Engineer: The surface in question is a largely hydrophobic stretch of helices and flanking loops on the nucleoid-associated protein Rru_A3472, covered by a two-helix minibinder of 68 residues.

The target sequence is MKNIGQMLKQAQQLQTRMAEVQEELKAMDVSGQSAAGMCVVTLDGKGGVRSIKIDPSLVDPKETEVMEDLIVAAFNDAKAKVDEMVKEKMSELTGGLKLPPGMSLPF

The starting binder is EDLKNMSLVDKYDYLANILSEFGKIADIYENEVLKIEDEEEREKAEKEVEEKFEKTLKKYLEFVKANQ

Predicted complex (target, then binder):
């Protein structure tokens, strides 16, 4: 293949970028909120849970369902943000390998 | 095989595996194949790298199509 070295260099650059993306996601703090920031859930870029912070004003033994609903809402907000970040990183990686002009693939 | 129905997490993991395969193939080419002095032996090794690369590249391009 007359362009194998060039193609492998591009593919290696993508693999290197993927390794960087994995470290970036692992190191991220992604926060979701509800109740105007009184309930905050923080996830890492891989969806692992780092912390939950609840404003003391939300803590009421007679109204536990309200607090539970707000935690769920903050979790869903954080998850939506994580999903968007992952989609952006995947889009970057799926647009990164281009065939040289005039090259055809056997498939 | 069912790339369109994969979850986002599974799609990410699948792509990561493809790109890891590219890295391994590139390492073999640069650190082993290019250093083979016997031309006939090097050409044979180059064909093996090309076959692995084409297989992995097909997976990558199919993934790209399914996610566009």
């Amino acid at each position: 293949m007359k362009n194998i070295g060039q193609m492998l260099k591009q593919a290696q650059q993508l693999q290197t970028r993927m390794a960087e993306v994995q470290e970036e996601l692992k190191a991220m703090d992604v926060s979701g909120q509800s109740a105007a920031g009184m309930c905050v859930v923080t996830l890492d870029g891989k969806g692992g849970v780092r912390s939950i912070k609840i404003d003391p004003s939300l803590v009421d033994p007679k109204e536990t369902e309200v607090m539970e609903d707000l935690i769920v809402a903050a979790f869903n907000d954080a998850k939506a943000k994580v999903d968007e970040m992952v989609k952006e990183k995947m889009s970057e990686l799926t647009g990164g390998l281009k065939l040289p002009p005039g090259m055809s693939l056997p498939f | 095989e069912d790339l369109k129905n994969m979850s986002l997490v599974d799609k990410y993991d699948y792509l990561a595996n493809i790109l890891s395969e590219f890295g391994k193939i590139a390492d073999i080419y640069e650190n082993e194949v290019l250093k083979i002095e016997d031309e006939e032996e090097r050409e044979k090794a180059e064909k093996e790298v090309e076959e692995k690369f084409e297989k992995t590249l097909k997976k990558y391009l199919e993934f790209v199509k399914a996610n566009q």

Analyst: Every structure and verdict here is a model's prediction, with no laboratory measurement behind it. Each mutant is compared with the incumbent, the best design so far.

Engineer: What does p.Tyr12Met do in the binder's first helix?

Analyst: It is computed to be favorable and becomes the incumbent. Tyrosine lay against target Met18, Gln22, Leu25, Val86 and Met90. Methionine keeps both methionine partners, gives up the others and reaches Lys89. A flexible chain may fit this greasy patch better than a rigid ring.

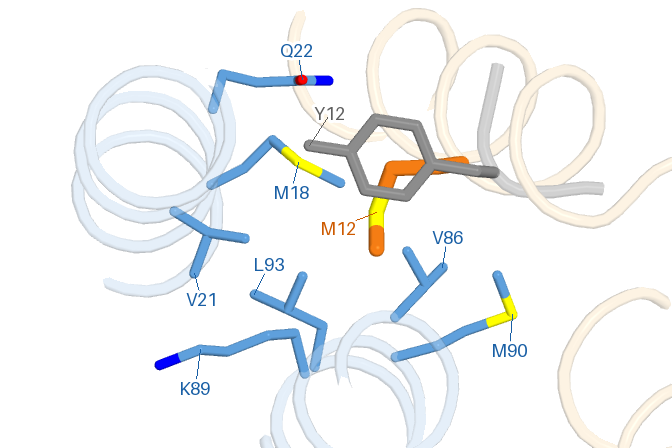
Binder p.Tyr12Met near target Met18, Lys89 and Met90, with the old side chain gray, the new one orange and target residues blue. Dashes in these pictures mark polar contacts in a single prediction; some don't hold up in repeat predictions, and the text doesn't count them.

Engineer: And p.Tyr29Asn with p.Val49Tyr, one in each helix?

Analyst: Predicted affinity falls. Tyr29 covered target Ile4, Gly5 and Leu8, whereas the small, polar asparagine finds no lasting partner. Tyr49 meets Ile4 and Leu8 more fully than valine did, but the binder shifts and loses contacts with target Met90, Leu93 and Leu97. The new ring apparently cannot substitute for the old.

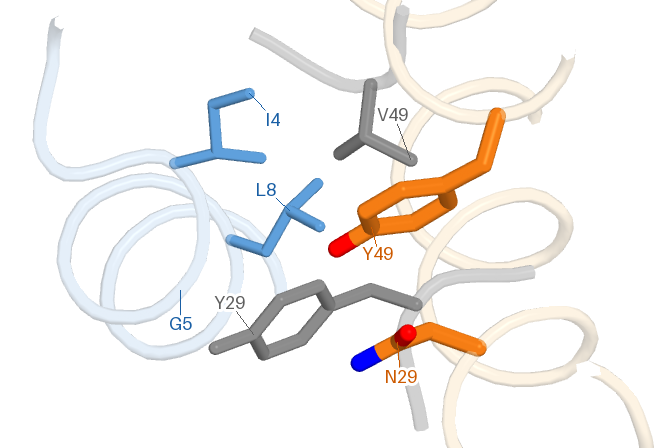
Binder p.Tyr29Asn and p.Val49Tyr beside target Ile4, Gly5 and Leu8.

Engineer: How about p.Leu8Ala with p.Phe53Asn?

Analyst: The pair is predicted to destabilize the complex. Binder Ala8 retains leucine's contacts with target Asp83 and Lys87 and adds Val86. In the second helix, Phe53 nestled among target Met1, Ile4, Met7 and Leu8, while asparagine holds only Ile4 and Met7. A polar group in that oily cluster is the likelier cost.

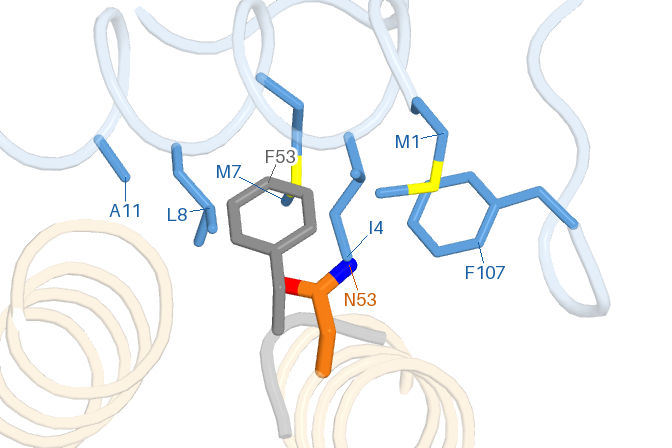
Binder p.Phe53Asn with target Met1, Ile4, Met7 and Leu8.

Engineer: What happens with p.Tyr60Glu, further along the second helix?

Analyst: Predicted affinity is essentially unchanged, so the incumbent stays. Tyrosine rested on target Leu14, Thr94 and Leu97 and hydrogen-bonded to the backbone of Leu93 and Thr94. The binder repositions, leaving glutamate grazing target Met103, Ser104 and Leu105. New contacts elsewhere, including target Lys46 and Val86, may compensate.

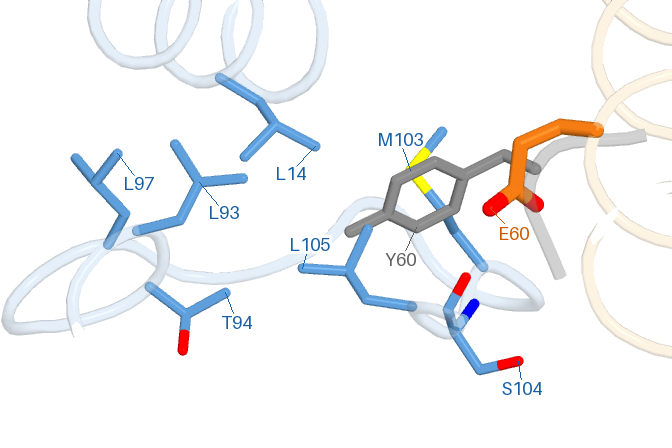
Binder p.Tyr60Glu with target Leu14, Thr94, Leu97 and Leu105.

Engineer: Take p.Glu50Ala with p.Phe53Trp, in the same helix.

Analyst: That is computed to be strongly unfavorable. Alanine forfeits glutamate's hydrogen bond to the backbone of target Met1 and its contact with Ile4. Tryptophan keeps target Met7 and Leu8 but trades Met1 and Ile4 for Ala11 and Leu105. Both mutations release the target's N-terminus, which plausibly explains the damage.

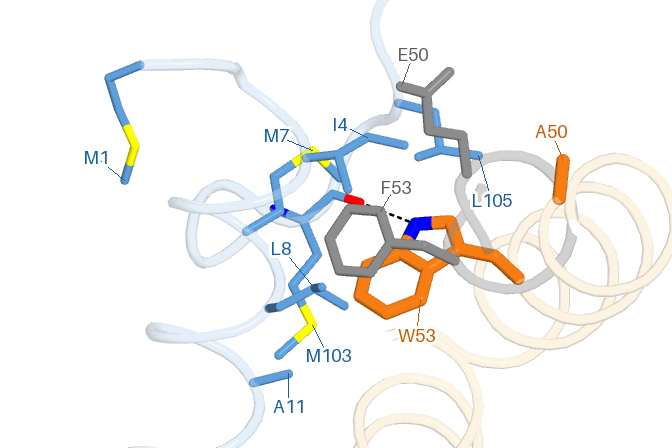
Binder p.Glu50Ala and p.Phe53Trp with target Met1, Ile4, Met7, Leu8 and Leu105.

Engineer: What of the nearby p.Glu54Thr and p.Lys58Arg?

Analyst: The computed effect is neutral, and neither is kept. Threonine only brushes target Met1, which glutamate leaned on. Arginine keeps lysine's contact with target Phe107 and adds Leu105, while binder Leu61 lets go of Phe107. These look like even trades at the rim.

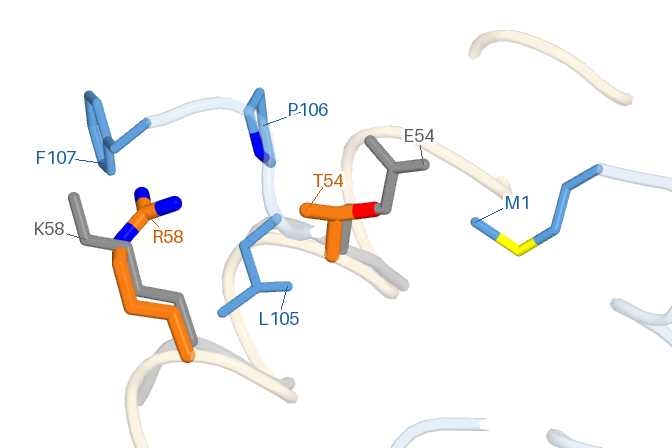
Binder p.Glu54Thr and p.Lys58Arg near target Met1, Leu105 and Phe107.

Engineer: In the first helix, how do p.Met12Phe and p.Gly23Ala fare?

Analyst: Predicted affinity drops. Phenylalanine keeps target Met18 but leaves Lys89 and Met90 for Val21, Gln22, Leu25 and Val86, much like the original tyrosine. Alanine settles against target Gln15, which glycine hardly reached. The result fits a preference for methionine over rings at binder position 12, though Ala23 could contribute.

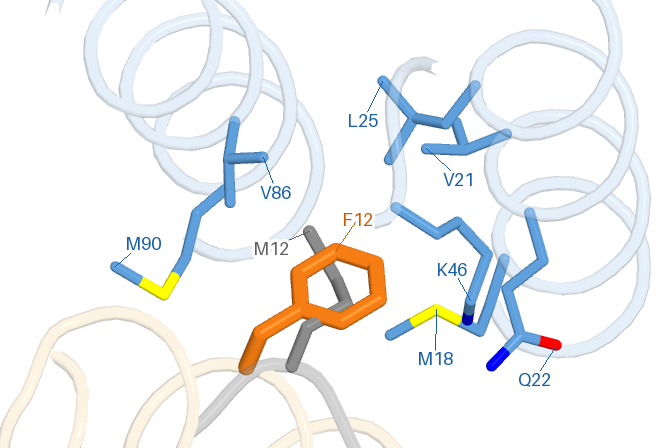
Binder p.Met12Phe with target Met18, Val21, Gln22, Leu25, Val86 and Met90.

Engineer: And the adjacent mutations p.Phe22Tyr and p.Gly23Asn?

Analyst: They are predicted to destabilize the complex severely. Tyrosine touches target Ala11 and Leu97 just as phenylalanine did, and asparagine only skims Gln12 and Gln15. Binder Leu57 and Tyr60 lose target Leu97 and Leu14, respectively. Burying a hydroxyl could be costly, but the contacts don't account for so large a drop.

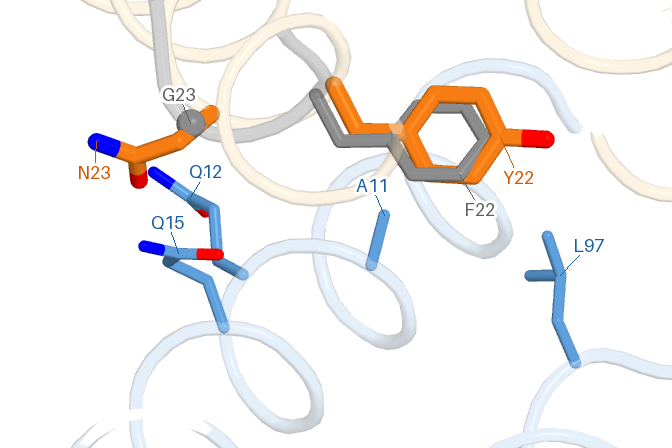
Binder p.Phe22Tyr and p.Gly23Asn with target Ala11, Gln12, Gln15 and Leu97.

Engineer: What does p.Tyr60Phe do on its own?

Analyst: Predicted affinity holds level, and the incumbent stands. Without the hydroxyl, the hydrogen bonds to the target backbone disappear, and the ring moves to target Leu99 as the binder shifts. Binder Leu8 picks up target Pro106 and Phe107. As with glutamate, another arrangement seems to serve about equally well.

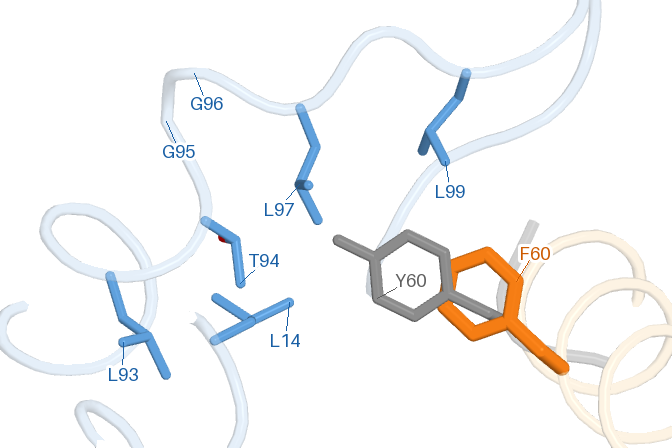
Binder p.Tyr60Phe with target Leu14, Leu93, Thr94, Leu97 and Leu99.

Engineer: How about p.Val49Pro with p.Leu61Ser, both in the second helix?

Analyst: This mutant is computed to be unfavorable. Valine lightly touched target Ile4 and Leu8, and leucine lay on Leu105 and Phe107. Neither replacement keeps a stable contact, and the binder moves. Proline may strain the helix, while serine removes a hydrophobic surface, so either could be responsible.

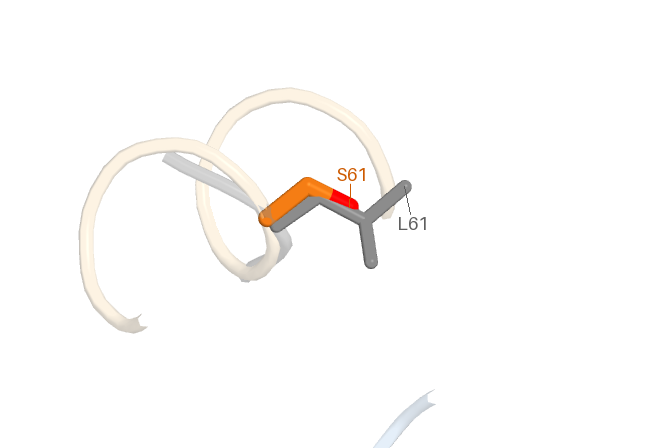
Binder p.Leu61Ser, with the old binder overlaid on the new pose and no target residue near enough to draw.

Engineer: What comes of p.Leu19Gly with p.Glu50Lys?

Analyst: There is no appreciable change in predicted affinity, and neither is adopted. Glycine gives up most of leucine's packing against target Leu14, Gln15 and Met18. Lysine still touches target Met1 but loses Ile4 and the backbone hydrogen bond. Binder Glu30 gains a hydrogen bond to target Gln12, yet the contacts hardly explain such tolerance.

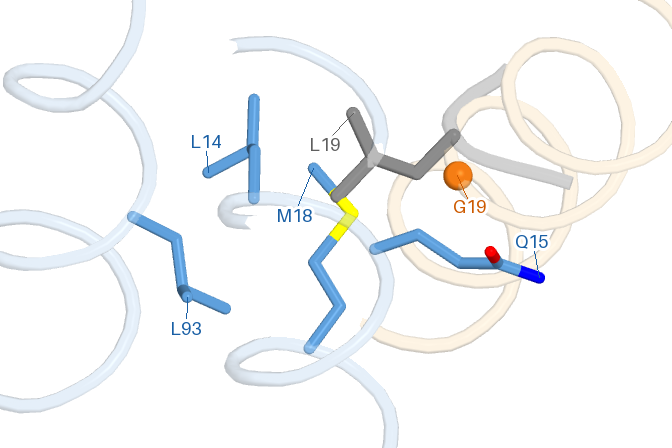
Binder p.Leu19Gly with target Leu14, Gln15, Met18 and Leu93.

Engineer: And p.Glu30Asn with p.Asn67Arg, near the binder's C-terminus?

Analyst: The computed result is a tie, leaving the incumbent in place. Asn30, like glutamate, scarcely reaches target Gln12. Where Asn67 just brushed target Met90, the longer arginine lies against Met90 and Thr94 and hydrogen-bonds to the latter. Such a peripheral bond may gain little over bonding to water.

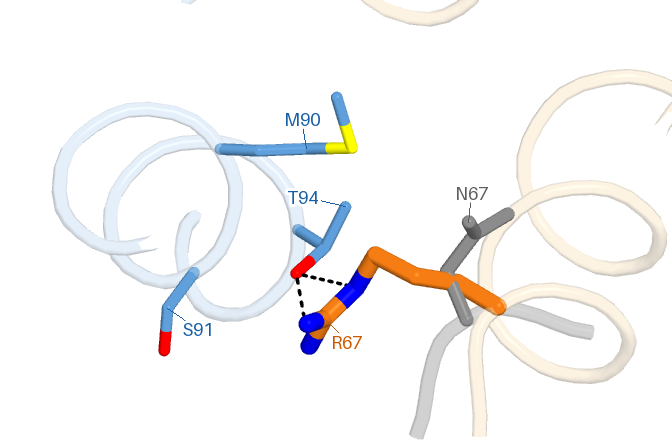
Binder p.Asn67Arg with target Met90, Ser91 and Thr94.

Engineer: What about p.Ala16Phe and p.Glu30Tyr in the first helix?

Analyst: Predicted affinity stays about the same, so both are dropped. Phenylalanine extends alanine's contact with target Met18 to Val21 and Gln22. Tyrosine meets target Leu8 and hydrogen-bonds to the Gly5 backbone. However, binder Met12 and Leu15 lose target Met18, so the added bulk may merely displace existing packing.

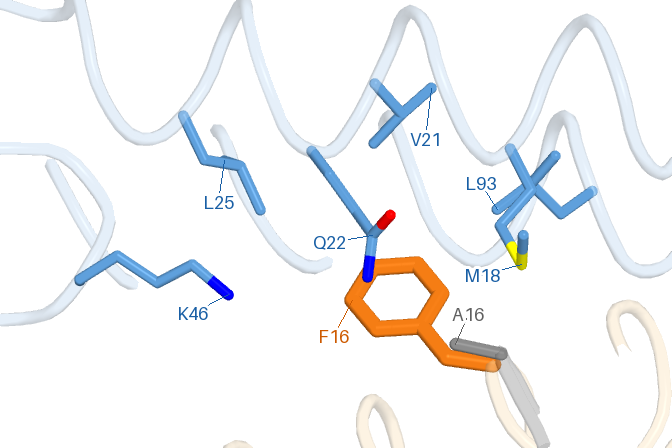
Binder p.Ala16Phe with target Met18, Val21 and Gln22.

Engineer: How do p.Leu8Pro and p.Ala16Asp compare, in that same helix?

Analyst: They are predicted to stabilize the complex, and both enter the incumbent. Proline keeps target Asp83 and Lys87 and adds Val86. It sits near the start of its helix, where proline is usually tolerated. Aspartate preserves alanine's contact with target Met18 and hydrogen-bonds to Gln22. Either mutation, or both, may supply the gain.

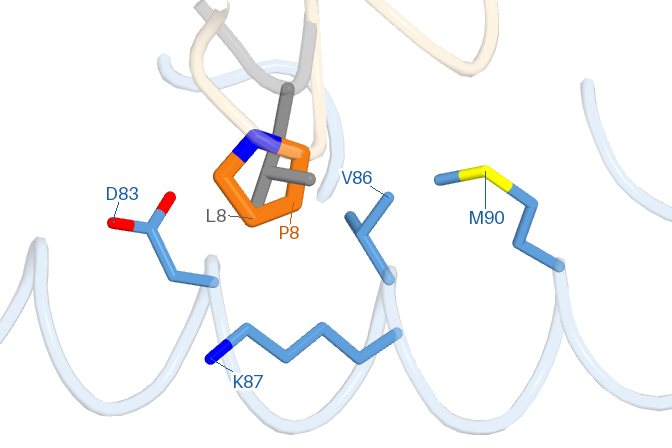
Binder p.Leu8Pro with target Asp83, Val86, Lys87 and Met90.

Engineer: What follows from p.Val9Asn with p.Glu30Phe, toward opposite ends of the first helix?

Analyst: Predicted affinity rises, making this the incumbent. Valine simply touched target Lys46 in a loop. Asparagine hydrogen-bonds to it and to the Gly45 backbone, and also meets Val86. Phenylalanine exchanges glutamate's hydrogen bond to target Gln12 for packing across Gly5, Leu8, Lys9 and Gln12. Each seems suited to its surroundings, so the credit cannot be divided.

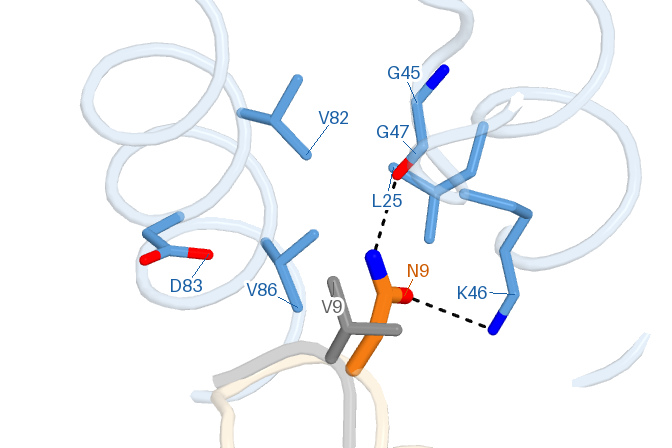
Binder p.Val9Asn with target Gly45, Lys46 and Val86.

Engineer: And p.Phe30Leu with p.Phe53Met?

Analyst: Together they are computed to be unfavorable. Leucine loses the ring's spread along the target's N-terminal helix and only grazes Gln12. Methionine keeps target Met1, Met7 and Leu8 but misses Ile4, and binder Glu50 loses its hydrogen bond to Met1. Broad, flat side chains probably cover this helix better.

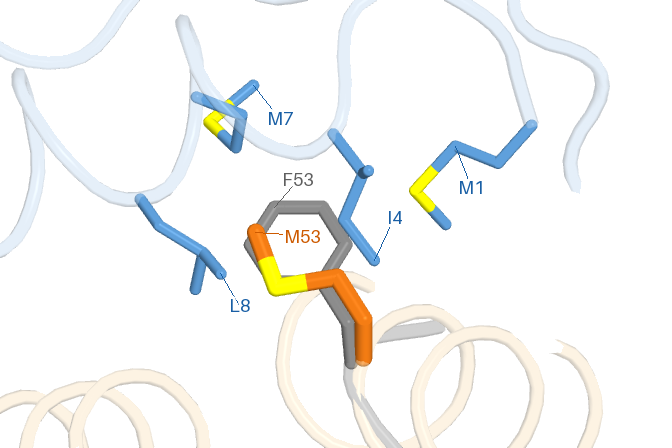
Binder p.Phe53Met with target Met1, Ile4, Met7 and Leu8.

Engineer: What about p.Lys11Arg in the first helix with p.Tyr60Phe in the second?

Analyst: Predicted affinity is little altered, and the incumbent remains. Arginine rests on target Met90 as lysine did. Phenylalanine lies against target Leu14, Thr94 and Leu97 but lacks tyrosine's backbone hydrogen bonds, again suggesting that those bonds are dispensable.

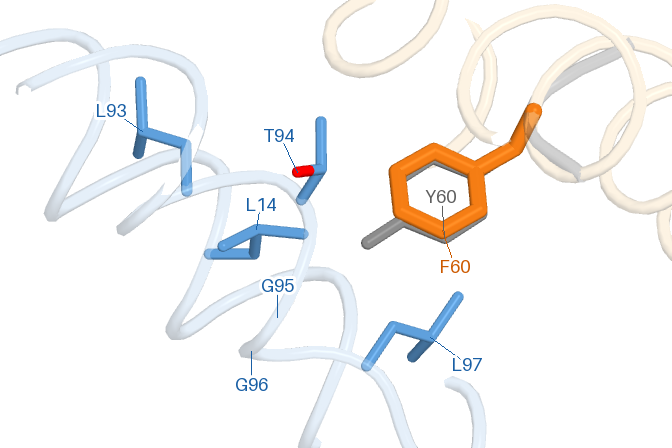
Binder p.Tyr60Phe with target Leu14, Leu93, Thr94 and Leu97.

Engineer: Which design is best overall?

Analyst: The one carrying p.Leu8Pro, p.Val9Asn, p.Tyr12Met, p.Ala16Asp and p.Glu30Phe. Its predicted affinity is far above that of the starting binder, and its interface is modelled with confidence.

Its sequence is EDLKNMSPNDKMDYLDNILSEFGKIADIYFNEVLKIEDEEEREKAEKEVEEKFEKTLKKYLEFVKANQ

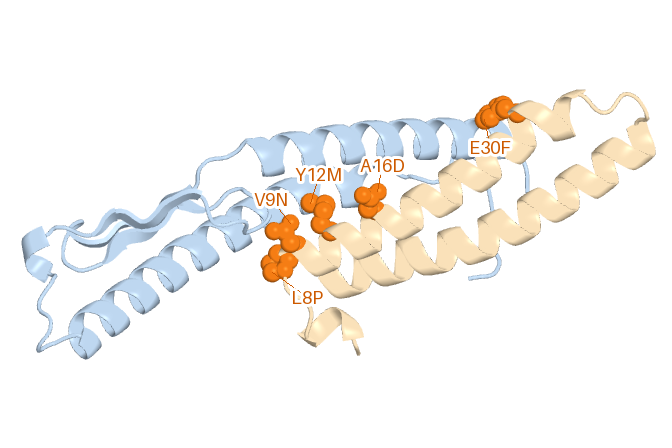
The whole final complex, with the target pale blue, the binder pale orange and side chains that differ from the start as orange spheres.

Engineer: So what does this target want from a binder?

Analyst: The predictions favor aromatic cover for the target's N-terminal helix, from binder Tyr29, Phe30 and Phe53, with Phe22 against target Ala11 and Leu97. They favor flexible methionine at binder position 12, between target Met18 and Met90, and accommodate compact Pro8 beside target Val86. At the edge, they favor short polar side chains with specific partners: binder Asn9 for target Gly45 and Lys46, and binder Asp16 for target Gln22. Most of this comes from paired mutations, so individual contributions are inferred.

Binder positions 11, 19, 54, 58, 60 and 67 appear more forgiving, and extra contacts alone do not guarantee a predicted gain. The changes to avoid are a ring at binder position 12, replacing Phe53, shrinking Tyr29 or Phe30, combining Pro49 with Ser61 and, especially, pairing Tyr22 with Asn23 or Ala50 with Trp53.